User: The target is the ribonuclease P protein component from Pseudomonadota: MPKTLKFESLKGNSEFKKILSAKKVSSDLFTIYYANKETAPEINKIHISFVSAKKLGNAVKRNKIRRRLKMAARKAITEIDSFNNKYKYAVFAKSKIYDVDFNKIVQELGYKFGSLK
The starting nanobody, numbered sequentially, is: QVQLVESGGGLVQAGGSLRLSCAASGRLSSFYRVGWFRQAQGKEREFVATINLRLSRTYYTNSVKGRFTISRDDATNTVYLQMNSLKPEDTAIYYCAARRTIIGIPFTDPSAYNYWGQGTQVTVSS

This is the structural model for those sequences.
Amino acid sequence: MPKTLKFESLKGNSEFKKILSAKKVSSDLFTIYYANKETAPEINKIHISFVSAKKLGNAVKRNKIRRRLKMAARKAITEIDSFNNKYKYAVFAKSKIYDVDFNKIVQELGYKFGSLK
Amino acid sequence: QVQLVESGGGLVQAGGSLRLSCAASGRLSSFYRVGWFRQAQGKEREFVATINLRLSRTYYTNSVKGRFTISRDDATNTVYLQMNSLKPEDTAIYYCAARRTIIGIPFTDPSAYNYWGQGTQVTVSS
């Protein structure tokens, strides 16, 4: 694993509820919610959480989805020049993601993260 | 219009080394990023390594980490790819690519680059 990116999960239920009412971008595989951080970003820390809703399957399936999404996001973020660290993020999986090739997930995440100004 | 010219390819035994050069006809510092891609016969062009010329940061595909090193020399407007411990699967045409600006396309995607060299062949015998 590259050592340069540290993911820090969103803290608590209230932070999640606030980000769900914020801006979003979507693909067939996921939705990315994003909102400005309230404080100045810390160097090399990315505030990001990965969510697989109960409707996506049992706990084993949901954990696999979250792990794949987290790994794909880490790779995608390292592969773009334009990642915006002023935002905090929540990435919600959609059902199609379970059977999709890992590199496709990376590609779509990279394009979506790269598009955020 | 700046052009990129690769050189340094050739035939080498497995375990050997080669250094590829990517010479820019203008100032290298006018580019934001330079990358190396390769294409084996019958396969798609794939990412190898890249350097961000503003930050001097490097990034490598997993199969070449620890064996390949990308570097720059602004005095000669050249980017190098030092390739050590070469394997037969490294056999390919190697292309240098560049772009001038920050864009939202991942730098591992060939479409992120709008300046390309003509390529140099690297052949690694077993």
């Amino acid at each position: 694993m590259p050592k340069t990116l540290k993911f820090e999960s969103l803290k608590g239920n209230s932070e999640f509820k606030k980000i769900l009412s914020a801006k979003k971008v979507s693909s067939d595989l996921f939705t990315i919610y994003y909102a400005n951080k309230e404080t100045a970003p810390e160097i090399n820390k990315i505030h990001i959480s990965f969510v697989s809703a109960k409707k996506l399957g049992n706990a084993v399936k949901r954990n696999k989805i979250r792990r794949r999404l987290k790994m794909a996001a880490r790779k995608a973020i390292t592969e773009i020049d334009s990642f915006n660290n002023k935002y905090k993020y929540a990435v919600f999986a959609k059902s199609k993601i379970y059977d999709v090739d890992f590199n496709k997930i990376v590609q779509e995440l990279g394009y979506k993260f790269g598009s955020l100004k | 219009q700046v052009q990129l010219v690769e050189s340094g390819g050739g035939l080498v035994q497995a375990g050997g080394s080669l250094r590829l050069s990517c010479a820019a006809s203008g100032r290298l510092s006018s580019f934001y990023r330079v990358g190396w891609f390769r294409q084996a016969q019958g396969k798609e062009r794939e990412f190898v390594a890249t350097i961000n010329l503003r930050l001097s940061r490097t990034y490598y595909t997993n199969s070449v980490k620890g064996r390949f090193t990308i570097s720059r020399d602004d005095a000669t407007n050249t980017v190098y790819l030092q390739m050590n411990s070469l394997k037969p699967e490294d056999t390919a045409i190697y292309y240098c690519a560049a772009r001038r600006t920050i864009i939202g396309i991942p730098f591992t995607d060939p479409s992120a680059y709008n300046y390309w060299g003509q390529g140099t062949q690297v052949t690694v015998s077993s």

Model: All structures and binding outcomes here are computational estimates, and none has been measured.

User: Do the CDR3 swaps R99Y and I103R reduce the nanobody's affinity?

Model: No, predicted affinity increases, and this mutant becomes the reference. Binder R99's salt bridge to target D81 becomes a hydrogen bond from Y99, so a neutral donor apparently suits this carboxylate too. Binder I103 grazes target S82, whereas R103 finds no steady partner, and binder P106 stops resting on target E79. These contacts don't explain the gain, and neither swap can claim it alone.

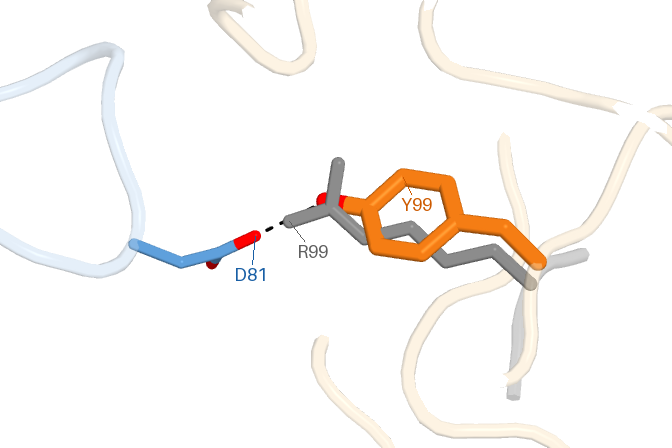
R99Y beside target D81, with the old side chain gray, the new one orange and target residues blue. These views use one predicted model apiece and draw its polar contacts as dashes; some don't hold up in repeat predictions, and the text doesn't count them.

User: How does N52G in CDR2, with Y99F and D109E in CDR3, look for binding?

Model: Poor; predicted binding deteriorates sharply, with no reliable pose. In the reference, binder N52 brushes target D81, Y99 hydrogen-bonds to it, and binder D109 bonds to and lies against target Y111. Phenylalanine lacks the donating hydroxyl and glutamate pushes its carboxylate farther out, so either bond could suffer.

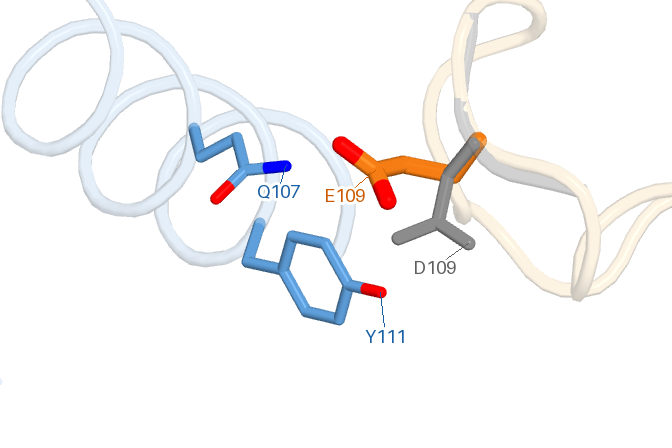
D109E, overlaid on the reference pose, with target Q107 and Y111.

User: Would a mutant with R33F in CDR1 and P106A in CDR3 bind less well than the reference?

Model: Yes, far less well by prediction, and its placement is uncertain. Phenylalanine cannot replace binder R33's salt bridge to target D81. Alanine offers less surface than binder P106, which sits against target I80, G110 and Y111. Either loss could matter.

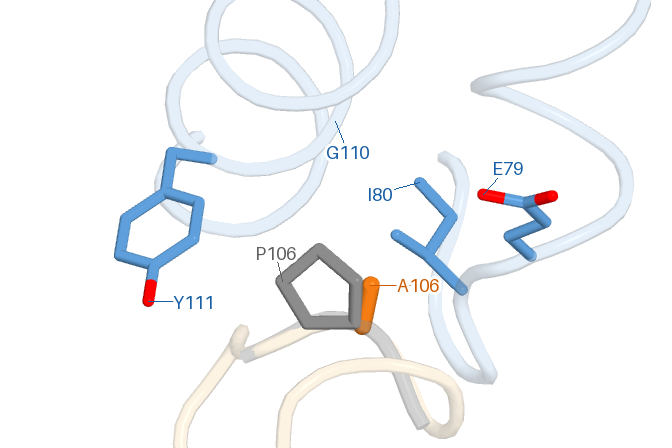
P106A, overlaid on the reference pose, with target E79, I80, G110 and Y111.

User: Does Y32F in CDR1, with Y99D, retain, exceed or fall short of the reference's binding?

Model: It falls far short in the prediction, without a trustworthy pose. Binder Y32 leans on target D81, and phenylalanine keeps its ring but drops the hydroxyl. Y99D replaces D81's hydrogen-bond donor with another negative charge, which probably repels it.

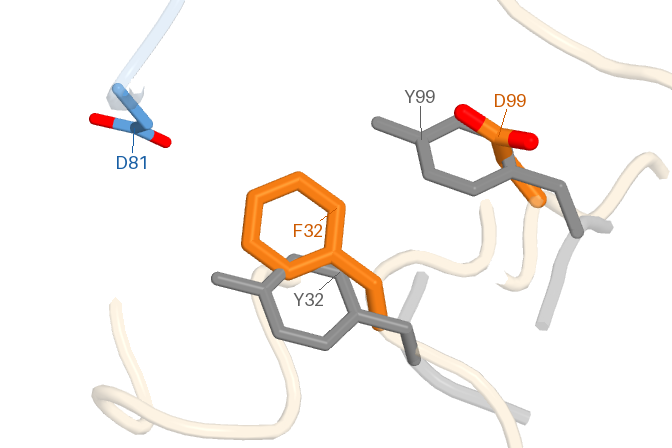
Y32F and Y99D with target D81.

User: What follows from Y32F plus the CDR2 swaps N52F and Y59Q?

Model: Decline, predicted to be steep, with no dependable docking. Binder Y59 both hydrogen-bonds to and presses against target E79; glutamine can donate a bond but has no ring. Binder F32 and F52 also make the surroundings of target D81 greasier, which may disfavor its charge.

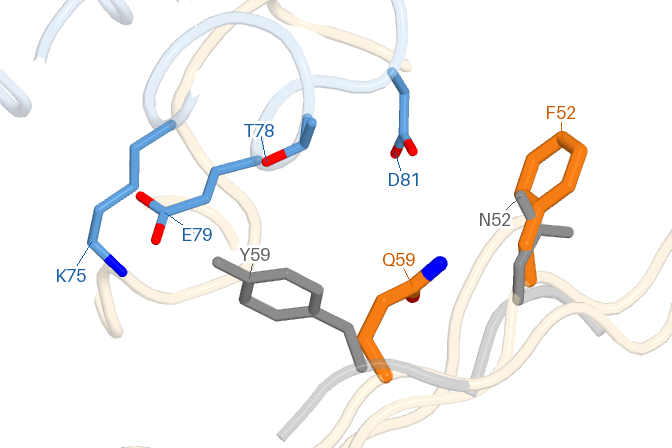
Y59Q and N52F with target K75, T78, E79 and D81.

User: Does Y32F, with Y99H and G104L in CDR3, reduce affinity?

Model: Yes, predicted affinity drops greatly, and the pose is unresolved. Binder G104 skims target S82, G110, Y111, G114 and S115, where leucine may be too bulky. Near target D81, binder F32 lacks its hydroxyl, and histidine may not reach as Y99 does.

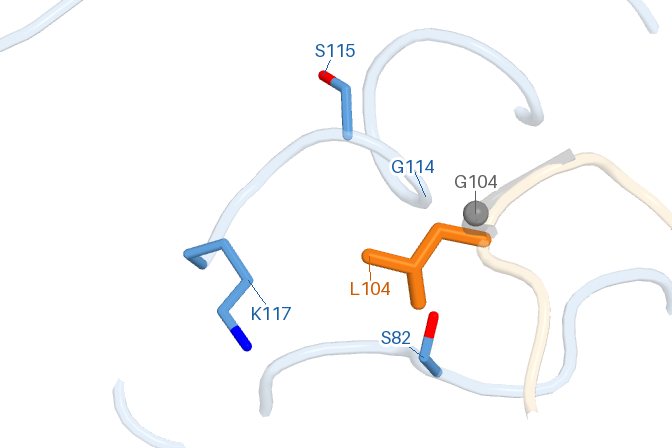
G104L, overlaid on the reference pose, with target S82, G114, S115 and K117.

User: How do I102S and P106D, both in CDR3, look?

Model: Poor; modelled binding is much weaker, with no convincing placement. Binder I102 rests against target D81, and serine offers less to pack with. Aspartate at binder 106 would bring a charge beside target I80 and G110, probably a costly place to bury one.

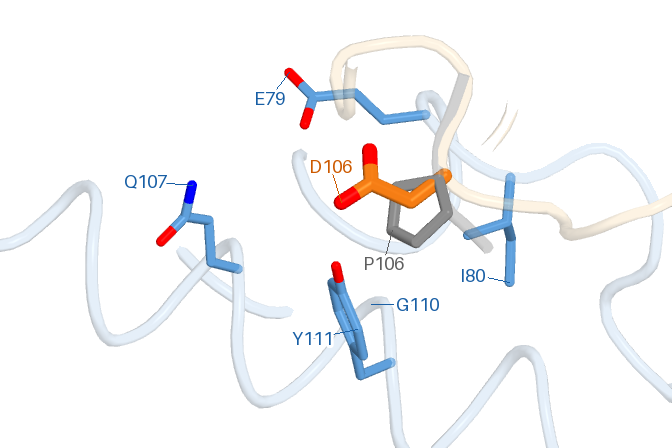
P106D, overlaid on the reference pose, with target E79, I80, Q107, G110 and Y111.

User: Would Y32L, with R57F in CDR2, bind less well?

Model: Yes, it is expected to bind far less well, and no clear pose emerges. Leucine removes binder Y32's flat ring from target D81. Binder R57 only grazes target M1, but losing its positive charge might also matter near this acidic patch.

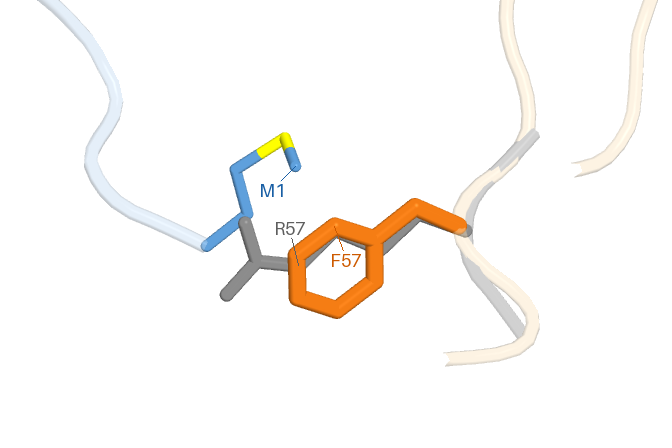
R57F, overlaid on the reference pose, with target M1.

User: Do I105L and F107Y in CDR3 retain, exceed or fall short of the reference?

Model: They fall far short, computationally, leaving the docking in doubt. Binder I105 just brushes target Y111. Binder F107 nestles against target T78, E79 and I80, where a helix ends, and forms a backbone-to-backbone hydrogen bond with E79. Both swaps are conservative, and these contacts don't explain so large a drop.

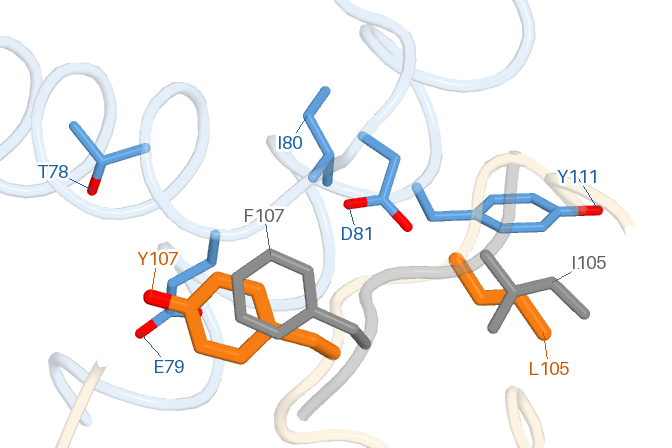
F107Y and I105L with target T78, E79, I80, D81 and Y111.

User: What about R33N and G104L, with T108L in CDR3?

Model: Decline, a large predicted one, with no credible pose. Asparagine cannot keep binder R33's salt bridge to target D81. Binder T108 touches and hydrogen-bonds to target E79, but leucine has no donor in its side chain. Binder L104 may again crowd the target.

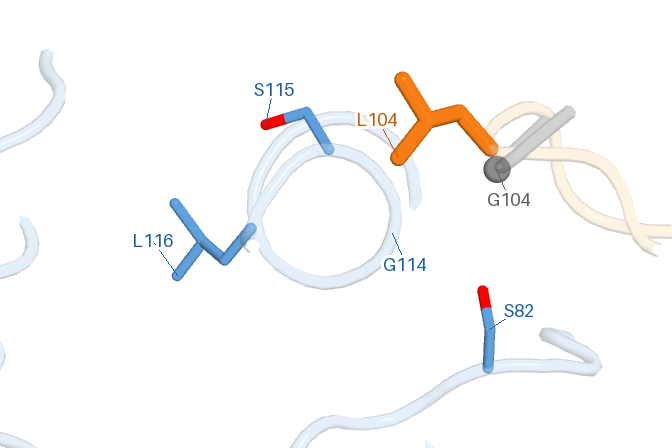
G104L, overlaid on the reference pose, with target S82, G114, S115 and L116.

User: Do F107R and T108H reduce affinity?

Model: Yes, computed affinity falls sharply, and the placement is unreliable. Arginine might seem suited to acidic target E79, but it gives up binder F107's ring against target T78 through I80. Histidine may also fit E79 less neatly than the compact binder T108.

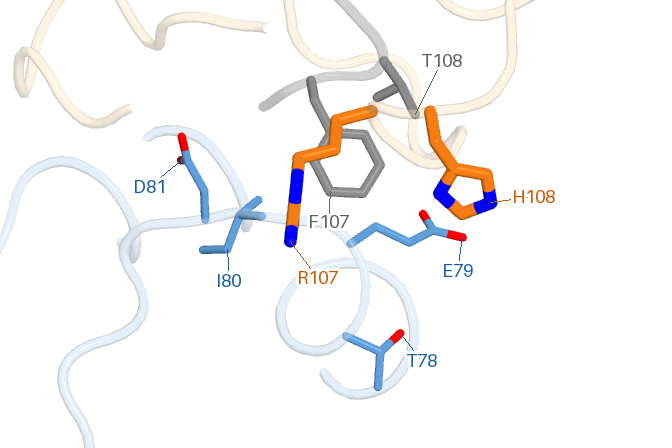
F107R and T108H with target T78, E79, I80 and D81.

User: How does Y59D with G104A look?

Model: Poor; predicted binding deteriorates greatly. Binder Y59's hydrogen bond and packing with target E79 vanish, and D59 has no steady partner, plausibly because like charges repel. Binder A104 keeps glycine's light contacts with target G110, Y111, G114 and S115, though not S82. That makes Y59D the likelier cause.

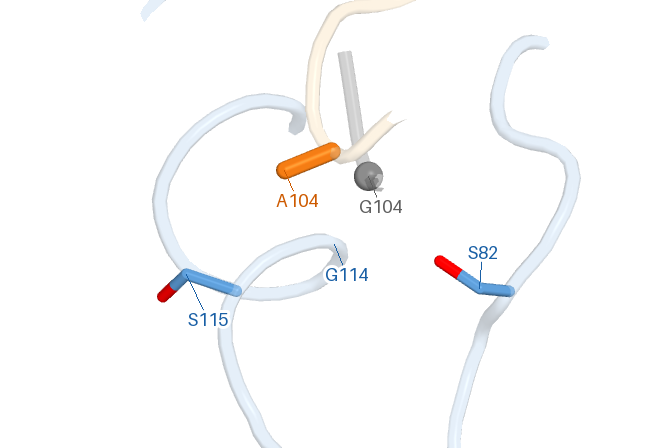
G104A with target S82, G114 and S115.

User: Would Y99H, F107L and D109T together bind less well?

Model: Yes, much less well in the model, with no settled pose. The swaps alter binder Y99's bond to target D81, binder F107's fit against target T78 through I80, and binder D109's bond to target Y111. Each new side chain is smaller or reaches less far, possibly loosening the fit.

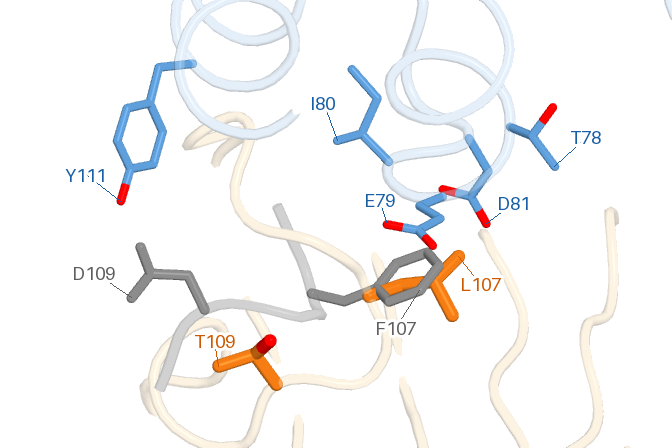
F107L and D109T with target T78, E79, I80, D81 and Y111.

User: Does F107Y, with S111A in CDR3, retain, exceed or fall short of the reference?

Model: Its predicted binding falls far short. Binder Y107 keeps phenylalanine's contacts and adds a hydrogen bond to target T78's backbone. Binder R57 gains one to target M1's backbone, and binder P106 regains target E79. Binder A111 loses only serine's faint touch on target Y111. The contacts don't explain the drop, so extra hydrogen bonds are no guarantee.

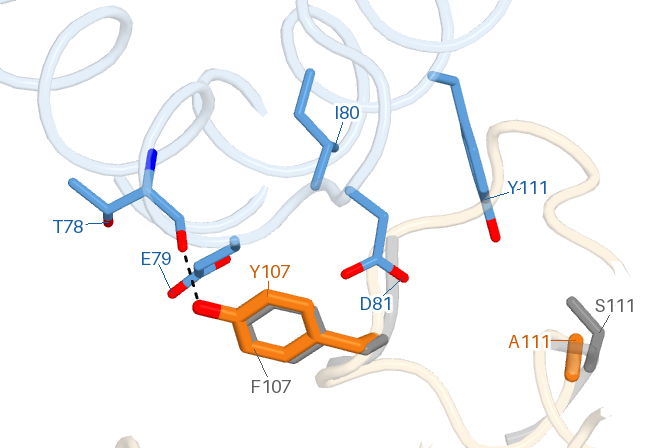
F107Y and S111A with target T78, E79, I80, D81 and Y111.

User: What follows from Y99L and F107L?

Model: Decline, predicted to be severe, and the pose is doubtful. Leucine cannot reproduce binder Y99's hydrogen bond to target D81, and may cover target T78 through I80 less well than binder F107. Hydrophobicity alone seems insufficient.

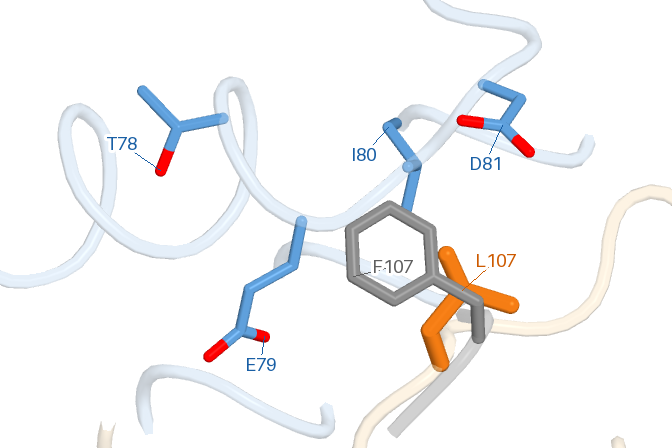
F107L with target T78, E79, I80 and D81.

User: Do G104A, P106F and D109Y reduce affinity?

Model: No, predicted affinity increases, and this mutant becomes the reference. Binder F106 keeps proline's contacts with target I80 and G110, leaves Y111, and reaches A76, E79, V106 and Q107. Its ring spans two helices, plausibly burying more nonpolar surface. Binder Y109 hydrogen-bonds to target Q107, replacing D109's contacts with target Y111. Binder A104 lightly touches only target S82 and G114, and binder I102 gains packing on S82. The swaps share the credit, since none is isolated.

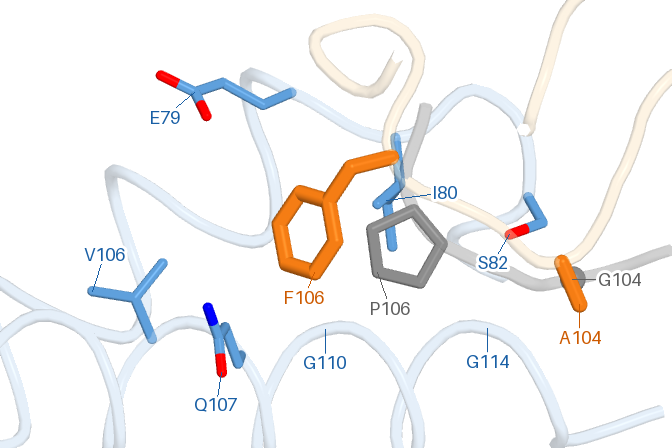
P106F and G104A with target E79, I80, S82, V106, Q107, G110 and G114.

User: Which design is best overall?

Model: That last mutant, carrying R99Y, I103R, G104A, P106F and D109Y. It is predicted to bind better than the start, with moderate confidence in its interface.
Its sequence is: QVQLVESGGGLVQAGGSLRLSCAASGRLSSFYRVGWFRQAQGKEREFVATINLRLSRTYYTNSVKGRFTISRDDATNTVYLQMNSLKPEDTAIYYCAAYRTIRAIFFTYPSAYNYWGQGTQVTVSS

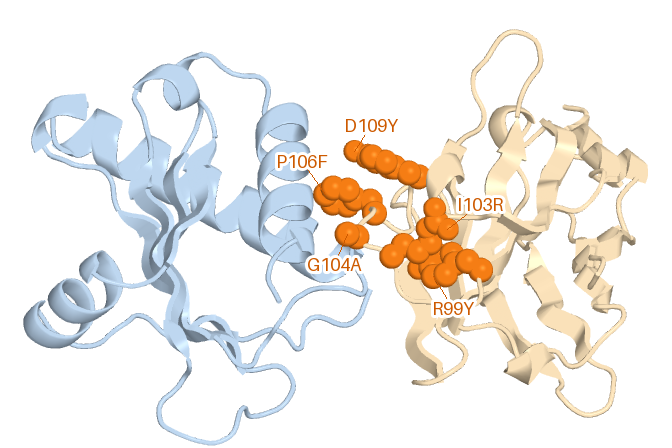
The final complex, with the target pale blue, the binder pale orange and changed side chains as orange spheres.

User: What does this target want from a binder?

Model: The predictions favor surrounding its acidic E79 and D81 with donors and packing partners. For target D81, that means binder R33's positive charge, Y99's hydroxyl, and Y32 and I102 alongside. For target E79, it means binder Y59's ring and hydroxyl, a compact T108, and F107's ring and backbone bond. They also favor an aromatic at binder 106 between the target's helices, a small residue at binder 104, and tyrosine at binder 109 reaching target Q107.

They disfavor aspartate at binder 59, 99 or 106, leucine at 104, and replacing R33, Y32 or F107. Every mutant combines swaps, so these preferences for individual positions remain inferences.